The most distinctive feature of this site is a tyrosine on one of the target's strands, touched by all three binding loops of the nanobody at once. The target is a DUF2141 domain-containing protein from Bacteroidota, and the binder is a single-domain antibody of 125 residues. Every structure and every effect described here was computed from modelled interfaces; nothing was measured at the bench. Residues are numbered sequentially along each chain shown.

Target sequence: MTSIKTTYNKNSKTLLLSFVILFFSFFSYAQESNTYNVTVTINNVKNSNGVVLLGLHNNTTFMKTKALKNVKSKIEDNKIHITFKDVKPGDYAIMAVHDENENNRMDFDSSGMPKESYGMSNNPMSYGPPQYGDAKFTVTDKDLKLNIRF

Starting nanobody: QVQLVESGGGSVQAGGSLRLSCAASGYTSSIAGYGWFRQAPGKEREGVAALKVGSGSTYYADSVKGRFTVSLDNAKNTVYLQMNSLKPEDTALYYCAAFPLRLRIEGVASFDDYWGQGTQVTVSA

Predicted starting complex, target first:
């Protein structure tokens, strides 16, 4: 009993498969992205007690849940200088809070005076709760240096 | 938990002055900012002036800059809006708002908002 073998065109399927592999390799290479540093300075910290807490957010985390990255900065001469490392290209906002007592909470005292200051990227002139769109900045293809005011 | 009571509204001729007051009571120690807002009939509520409690930084709408001054008496938990050189287009219901800052368990900052009932300002030509 002789089996009939169907002729298989290897050159055509090999060329098609090679083209598909090259296309996927190019697509995978195009998805590679660098990361960048975002350096923040704040020059008007009220005093040098405690720390400054900074959160790097996107539109889904800002004022809703924990930041994508968090940094804690010591305060020297009522100023801070700190860097978010390894930031991918994209849109972000930064919230900064002066935590004078290092308790991660706004302090209450009997005088009714709050102890914590806050600021955000872009230093928006806003009249209410922080808004992502007002604080938004974009990381593209270079490191950034931002100044935030309390 | 925070109550705000505005006062000082009324009627005044164009070019006149008014001073609005907003007395805060309750859990006032966590308030990180105050704002003054206004709403004219048929319009959306708009920001007028704001003050950050910690830094003392102030912000003003372009339409009121140089004419209005926001200030805070921390001892009385009272925020003021001094309105000078009033114009008919300043006619609105004026609201005070307070924005307590909270650090949640995860160390994430969030704000609440509390609003007063409003006080009417009417400026006649």
């Amino acid at each position: 009993m002789t089996s009939i073998k169907t002729t298989y065109n290897k050159n055509s399927k090999t060329l098609l498969l090679s083209f598909v592999i090259l296309f996927f390799s190019f697509f995978s290479y195009a998805q590679e992205s660098n990361t960048y540093n975002v350096t923040v300075t704040i020059n008007n910290v009220k005093n040098s007690n405690g720390v400054v807490l900074l959160g790097l957010h996107n539109n889904t985390t800002f004022m809703k849940t924990k930041a994508l990255k968090n940094v804690k900065s010591k305060i020297e001469d009522n100023k801070i200088h700190i860097t978010f490392k390894d930031v991918k290209p994209g849109d972000y906002a930064i919230m900064a809070v002066h935590d004078e007592n290092e308790n991660n909470r706004m302090d209450f005292d009997s005088s009714g005076m709050p102890k914590e200051s806050y600021g955000m990227s872009n230093n928006p002139m806003s009249y209410g709760p922080p808004q992502y769109g007002d604080a938004k900045f974009t990381v593209t293809d270079k490191d950034l240096k931002l100044n935030i005011r309390f | 938990q925070v109550q705000l009571v505005e006062s000082g509204g009324g009627s005044v001729q164009a070019g006149g002055s008014l001073r609005l007051s907003c007395a805060a009571s309750g859990y006032t120690s966590s308030i990180a900012g105050y704002g003054w807002f206004r709403q004219a009939p048929g319009k959306e509520r708009e920001g007028v002036a704001a003050l950050k409690v910690g830094s003392g930084s102030t912000y003003y709408a372009d339409s009121v800059k140089g004419r209005f001054t926001v200030s805070l008496d921390n001892a009385k938990n009272t925020v003021y809006l001094q309105m000078n050189s009033l114009k008919p287009e300043d006619t609105a219901l004026y609201y005070c708002a307070a924005f307590p800052l909270r650090l949640r368990i995860e160390g994430v900052a969030s704000f609440d908002d509390y609003w007063g009932q409003g006080t009417q300002v009417t400026v006649s030509a």

The tyrosine is the target's Y118. Around it lie an oily strand patch (M95, V97), a loop running through Y127, G128 and P129, and a lysine-rich loop (K64, K66). In the starting design, binder residues A32 (CDR1), K52 (CDR2) and F111 (CDR3) pack against Y118, while F37, A50 and F99 pack against Y127. L101 and L103 of CDR3 cover V97, V108 rests on T65 and K66, and S55 and S57 of CDR2 hydrogen-bond to the backbone of F150. Each variant below is compared with the working design, the best found up to that point.

The first variant carries F99L/F111M, both in CDR3. It scores far below the starting design, which stays in place. F99 had packed on Y127, G128 and P129, and F111 on M63, Y118 and P130; the model offers no trustworthy placement for either replacement. Both edits give up an aromatic ring facing a tyrosine, a plausible reason for the loss, though the two are not separated.

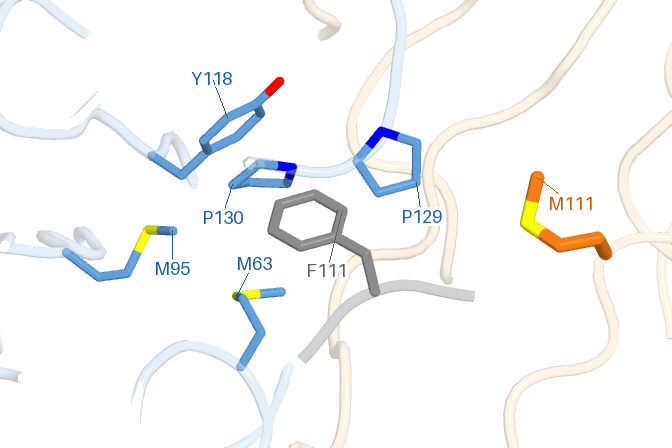
Close-up of F111M laid onto the earlier design's pose, with the old side chain in gray, the new one in orange and target residues M63, M95, Y118, P129 and P130 in blue. Dashes in these pictures mark polar contacts in a single prediction; some don't hold up in repeat predictions, and the text doesn't count them.

The next variant pairs S29Q in CDR1 with V108R in CDR3. It is a far poorer predicted binder, and the working design is unchanged. S29 only grazes M113 and P114, whereas V108 packs on T65 and K66. No reliable new contacts can be read for either. Arginine brings positive charge towards K66, which may contribute, but S29Q could also matter.

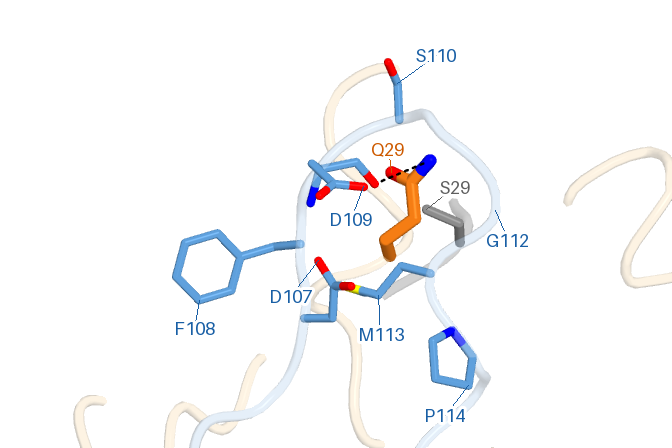
Close-up of S29Q with target residues D107, F108, D109, S110, G112, M113 and P114.

S30L (CDR1) is then combined with L103W and A109S (both CDR3). The triple edit is expected to hurt badly and is not kept. S30 had no lasting contact, L103 packed on V97, and A109 lightly touched M63, M95 and V97. The new interface is not confidently modelled. Tryptophan's bulk may be too much beside V97, but the blame cannot be assigned among three edits.

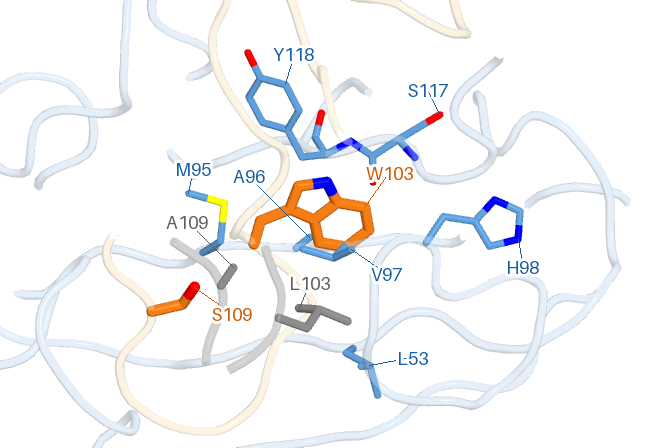
Close-up of L103W and A109S laid onto the earlier design's pose, with target residues L53, M95, A96, V97, H98, S117 and Y118.

F99Y/L101D changes two CDR3 positions. This variant scores far below the working design, which remains the start. F99 had packed on Y127, G128 and P129, and L101 on V97; neither new side chain can be placed with confidence. A charged aspartate is a poor match for oily V97, so L101D is a reasonable suspect, though not a proven one.

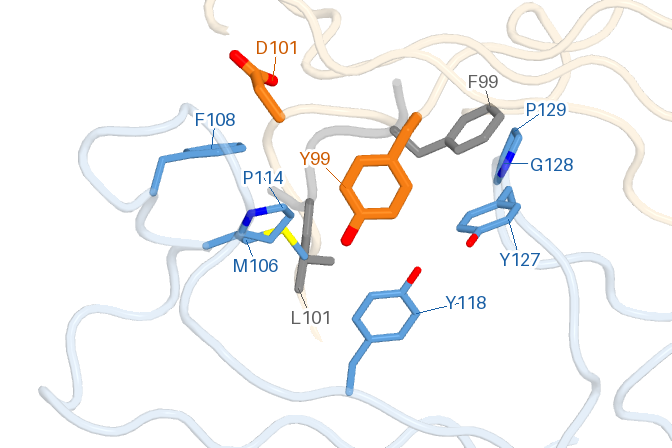
Close-up of F99Y and L101D with target residues M106, F108, P114, Y118, Y127, G128 and P129.

G33K is a single edit in CDR1. It is a better predicted binder and becomes the working design. G33 had no steady contact with the target. K33 packs on Y118, hydrogen-bonds to the side chains of Y118 and S126, and also reaches the backbone of S126 and G128. The likely reason is that a long, polar side chain supplies hydrogen bonds where glycine has none to offer. Elsewhere, K52 gains a hydrogen bond to the backbone of R149, and L101 and A109 now pack on M95.

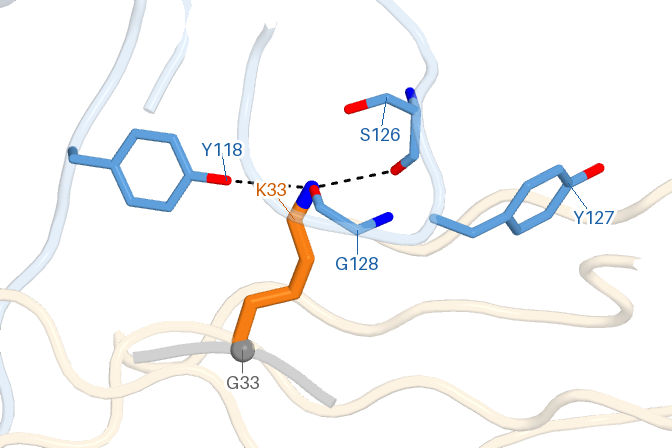
Close-up of G33K with target residues Y118, S126, Y127 and G128.

V53F (CDR2) joins L101F and L103S (CDR3) on the K33 background. The combination is expected to hurt severely, and it is set aside. V53 had packed on K115, L101 on M95 and V97, and L103 on V97. None of the replacements has a dependable modelled position. Serine is smaller and more polar than leucine, so L103S probably weakens the cover over V97, but the other edits may share the cost.

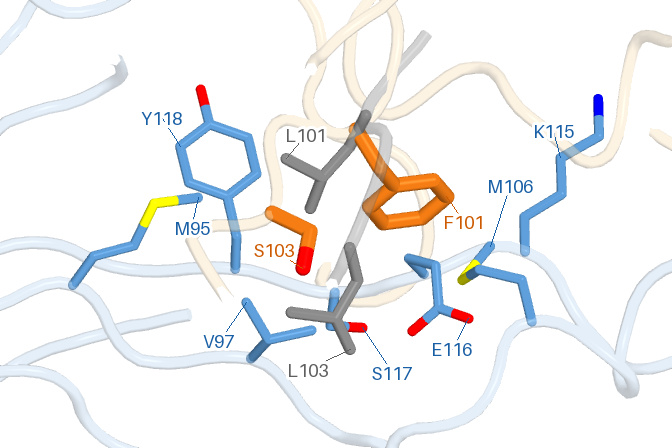
Close-up of L101F and L103S laid onto the earlier design's pose, with target residues M95, V97, M106, K115, E116, S117 and Y118.

F99K/E106M again edits CDR3 twice. It falls far below the working design, which is retained. F99 packed on G128 and P129, while E106 formed a salt bridge with K66 and its backbone hydrogen-bonded to N70. The variant's contacts are too uncertain to interpret. Methionine cannot pair with K66's charge, and lysine lacks phenylalanine's ring; either loss could contribute.

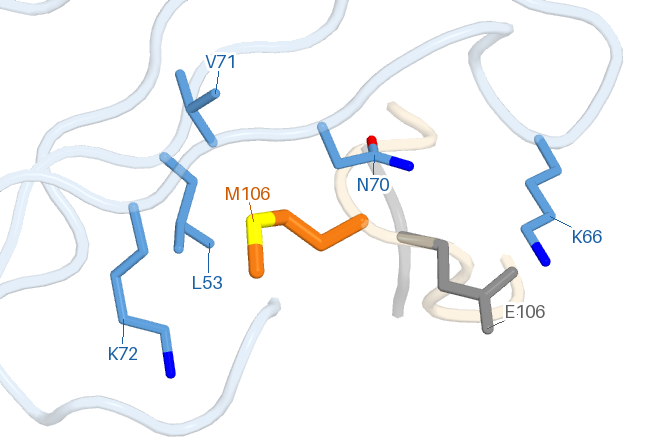
Close-up of E106M with target residues L53, K66, N70, V71 and K72.

K52R (CDR2) is tried with E106L and A109P (CDR3). This is a far poorer predicted binder, so nothing is carried forward. K52 packed on Y118 and hydrogen-bonded to the backbone of R149, E106 bridged to K66, and A109 packed on M95. The model settles on no clear arrangement for the new residues. Leucine, like methionine, removes the negative charge opposite K66, one possible reason among three edits.

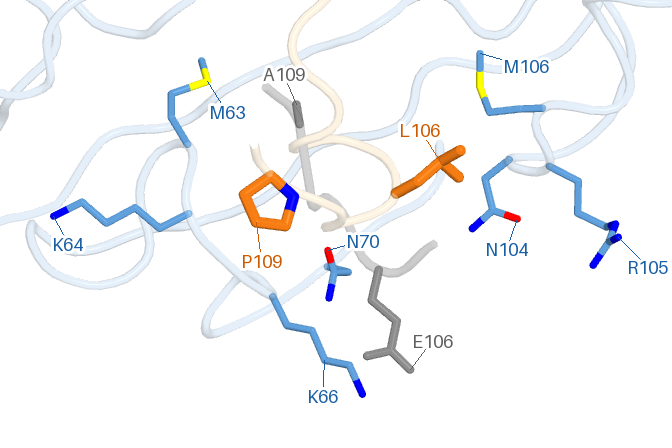
Close-up of E106L and A109P laid onto the earlier design's pose, with target residues M63, K64, K66, N70, N104, R105 and M106.

K52M/V108Q spans CDR2 and CDR3. It scores below the working design, plainly but not drastically, and is dropped. This time the contacts are readable. M52 still packs on Y118 but loses the hydrogen bond to the backbone of R149, as expected of a side chain without a charged amine. Q108 gains a hydrogen bond to the backbone of K64 and keeps T65, but no longer packs on K66. L101 also lets go of M95. The separate contributions remain unknown.

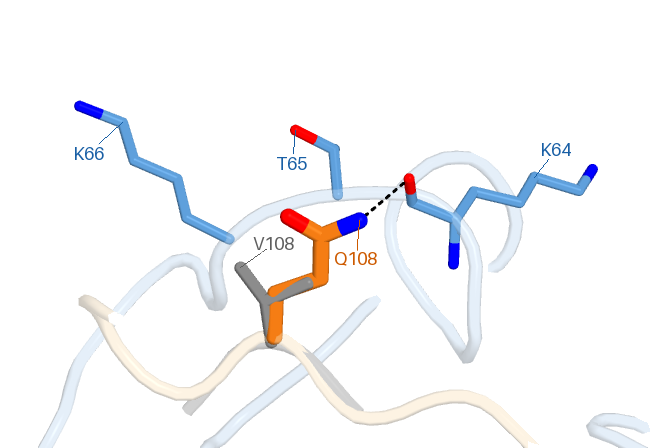
Close-up of V108Q with target residues K64, T65 and K66.

K52R/S57V changes two CDR2 positions. It is expected to hurt greatly, and the working design stands. K52 held Y118 and the backbone of R149, and S57 hydrogen-bonded to the backbone of F150. The replacements have no secure modelled contacts. Valine has no hydroxyl with which to keep S57's hydrogen bond, which may explain part of the drop.

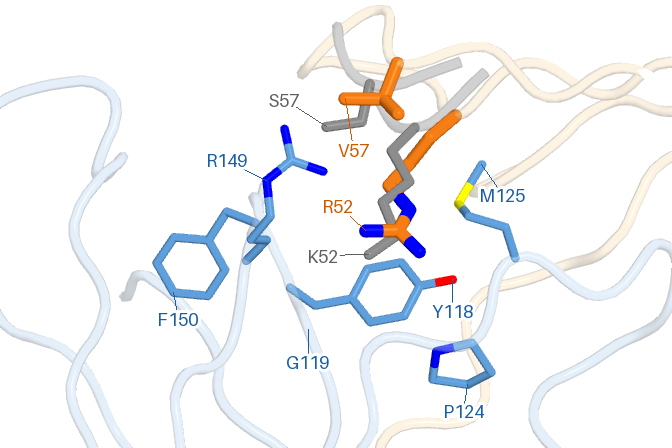
Close-up of K52R and S57V with target residues Y118, G119, P124, M125, R149 and F150.

K52R is next tested alone. It is a poorer predicted binder, by a plain margin, and is not adopted. R52 keeps both the packing on Y118 and the hydrogen bond to the backbone of R149. Nearby, Y59 gains packing on Y127 while Y60 loses a backbone hydrogen bond to it; these contacts do not clearly explain the result. The drop is smaller than for K52R/S57V, which indicates that S57V added harm of its own.

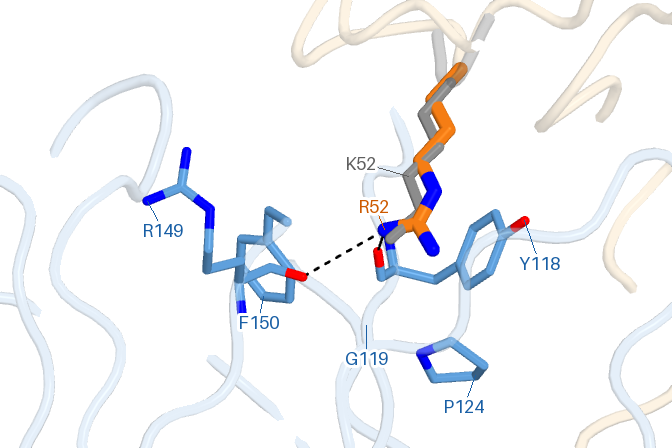
Close-up of K52R with target residues Y118, G119, P124, R149 and F150.

F99Y/L101M returns to CDR3. This variant scores above the working design and replaces it. Y99 packs on Y127, G128 and P129 and adds a hydrogen bond to the backbone of Y127. M101 keeps V97, gives up M95 and gains Y118. K33 now packs on Y127 but loses its bond to the Y118 side chain, and F111 lets go of M95. Tyrosine offers both a ring and a hydroxyl, a likely advantage, though L101M may also help.

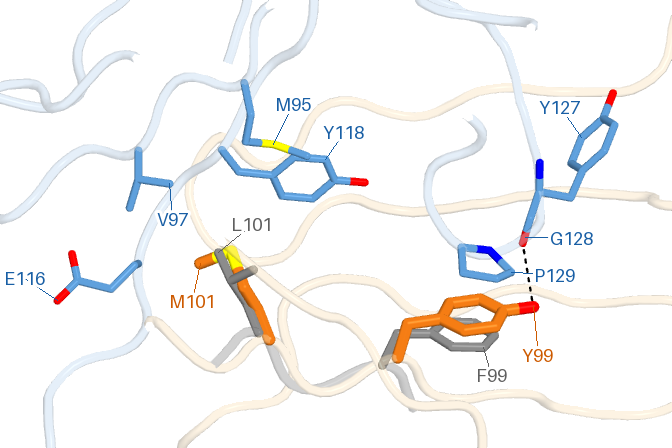
Close-up of F99Y and L101M with target residues M95, V97, E116, Y118, Y127, G128 and P129.

K52R/G54R in CDR2 is combined with G107T in CDR3. The result is expected to be far worse, and the working design does not change. K52 had contacted Y118, R149 and F150, G54 only brushed K46 and S117, and the backbone of G107 hydrogen-bonded to H57 and N70. No new contact can be trusted. Threonine is bulkier than glycine and may disturb that close backbone approach, but the three edits are not resolved here.

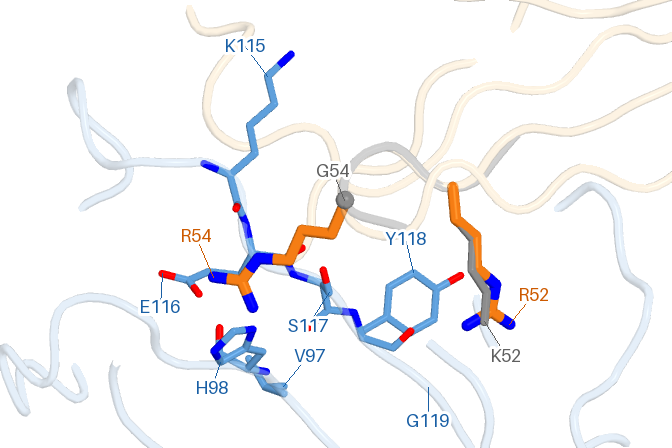
Close-up of K52R and G54R laid onto the earlier design's pose, with target residues V97, H98, K115, E116, S117, Y118 and G119.

S29Q (CDR1) is joined by Y99F and E106A (CDR3). It scores far below the working design and is rejected. S29 made only slight contact with G112, M113 and K115, and E106 with A67, N70 and M106; Y99 both packed on the Y127 loop and hydrogen-bonded to its backbone. The new contacts are unresolved. Phenylalanine keeps the ring but not the hydroxyl, a plausible part of the loss.

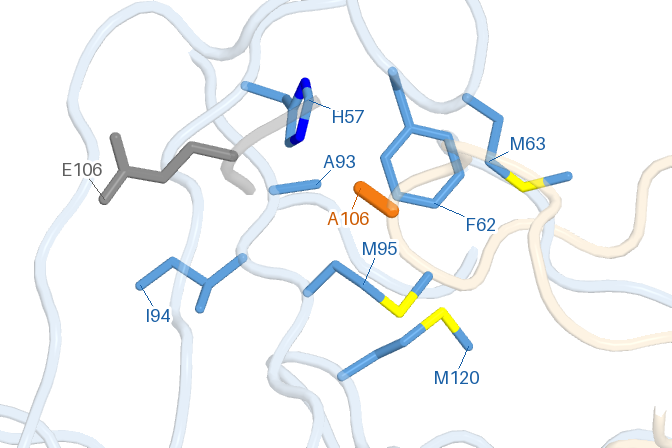
Close-up of E106A laid onto the earlier design's pose, with target residues H57, F62, M63, A93, I94, M95 and M120.

K52R/G54R appears again, now with D113T in CDR3. This triple is a better predicted binder and becomes the working design. R54 forms a salt bridge with E100, packs on K46, E116 and S117, and makes a backbone hydrogen bond to K46, though its charge lies close to K46's like charge. R52 holds Y118 through packing and hydrogen bonds but loses R149 and F150. T113 only grazes P129. Y59 gains S126 and Y127, while S55 and S57 lose F150. The new salt bridge is the likeliest benefit, but no single edit can claim the gain.

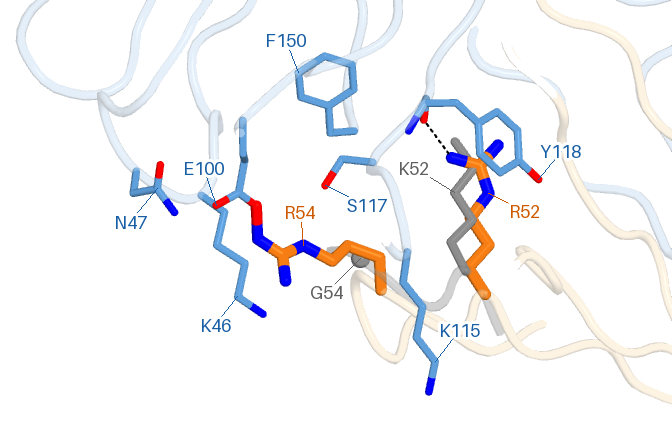
Close-up of K52R and G54R with target residues K46, N47, E100, K115, S117, Y118 and F150.

R54P (CDR2) is combined with F111N and T113A (CDR3). It is expected to hurt badly, and the working design is kept. R54 held E100 and its neighbours, F111 packed on M63, Y118 and P130, and T113 barely met P129. The altered interface has no reliable model. Proline cannot form R54's salt bridge and asparagine lacks F111's ring; either may matter.

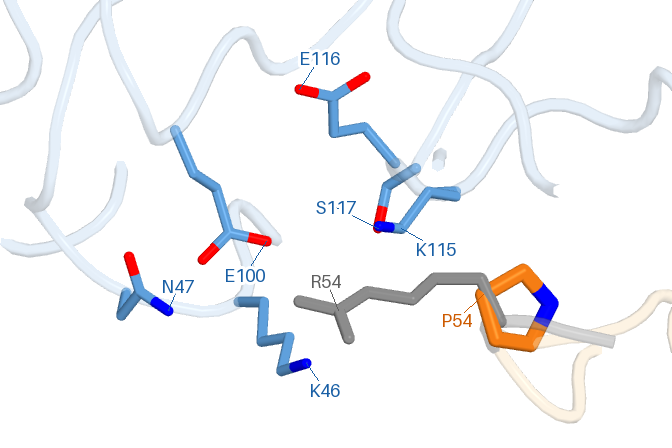
Close-up of R54P with target residues K46, N47, E100, K115, E116 and S117.

The overall best is therefore the nanobody carrying G33K/K52R/G54R/F99Y/L101M/D113T, predicted to bind far better than the starting design.

Final nanobody: QVQLVESGGGSVQAGGSLRLSCAASGYTSSIAKYGWFRQAPGKEREGVAALRVRSGSTYYADSVKGRFTVSLDNAKNTVYLQMNSLKPEDTALYYCAAYPMRLRIEGVASFDTYWGQGTQVTVSA

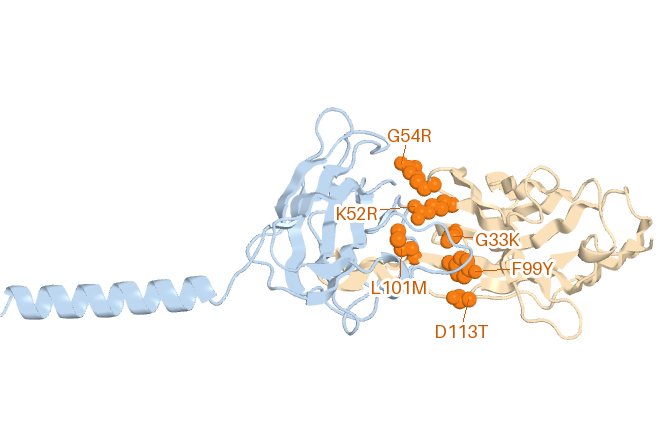
The whole final complex, with the target in pale blue, the binder in pale orange and the side chains that differ from the start as orange spheres.

Taken together, the predictions favor a binder that surrounds Y118 and Y127 with rings and hydrogen-bonding groups. Position 33 gives the clearest lesson, since lysine helped there alone. Position 99 appears to want an aromatic residue, preferably tyrosine; leucine and lysine failed there, though always alongside other edits. F111 likewise seems best kept, as methionine and asparagine came only in losing combinations.

Over V97, the predictions favor unbranched or modest oily side chains: methionine at 101 and leucine at 103. Aspartate or phenylalanine at 101, and tryptophan or serine at 103, are best avoided, with the caution that none was tested alone. Opposite K66, a glutamate at 106 is the safer choice, and V108 is better left alone than made positive or polar; here too the evidence is shared with other edits.

In CDR2, arginine at 54 suits E100, while proline there is doubtful. Position 52 depends on its surroundings: arginine hurt alone in an earlier background yet belongs to the best design. S57 should not become valine, although its hydrogen bond to F150 is absent from the final interface and so is not indispensable. Finally, G107 is best left as glycine: the same pair of CDR2 arginines failed with G107T and succeeded with D113T, which makes threonine at 107 the likelier fault but does not settle what D113T contributes.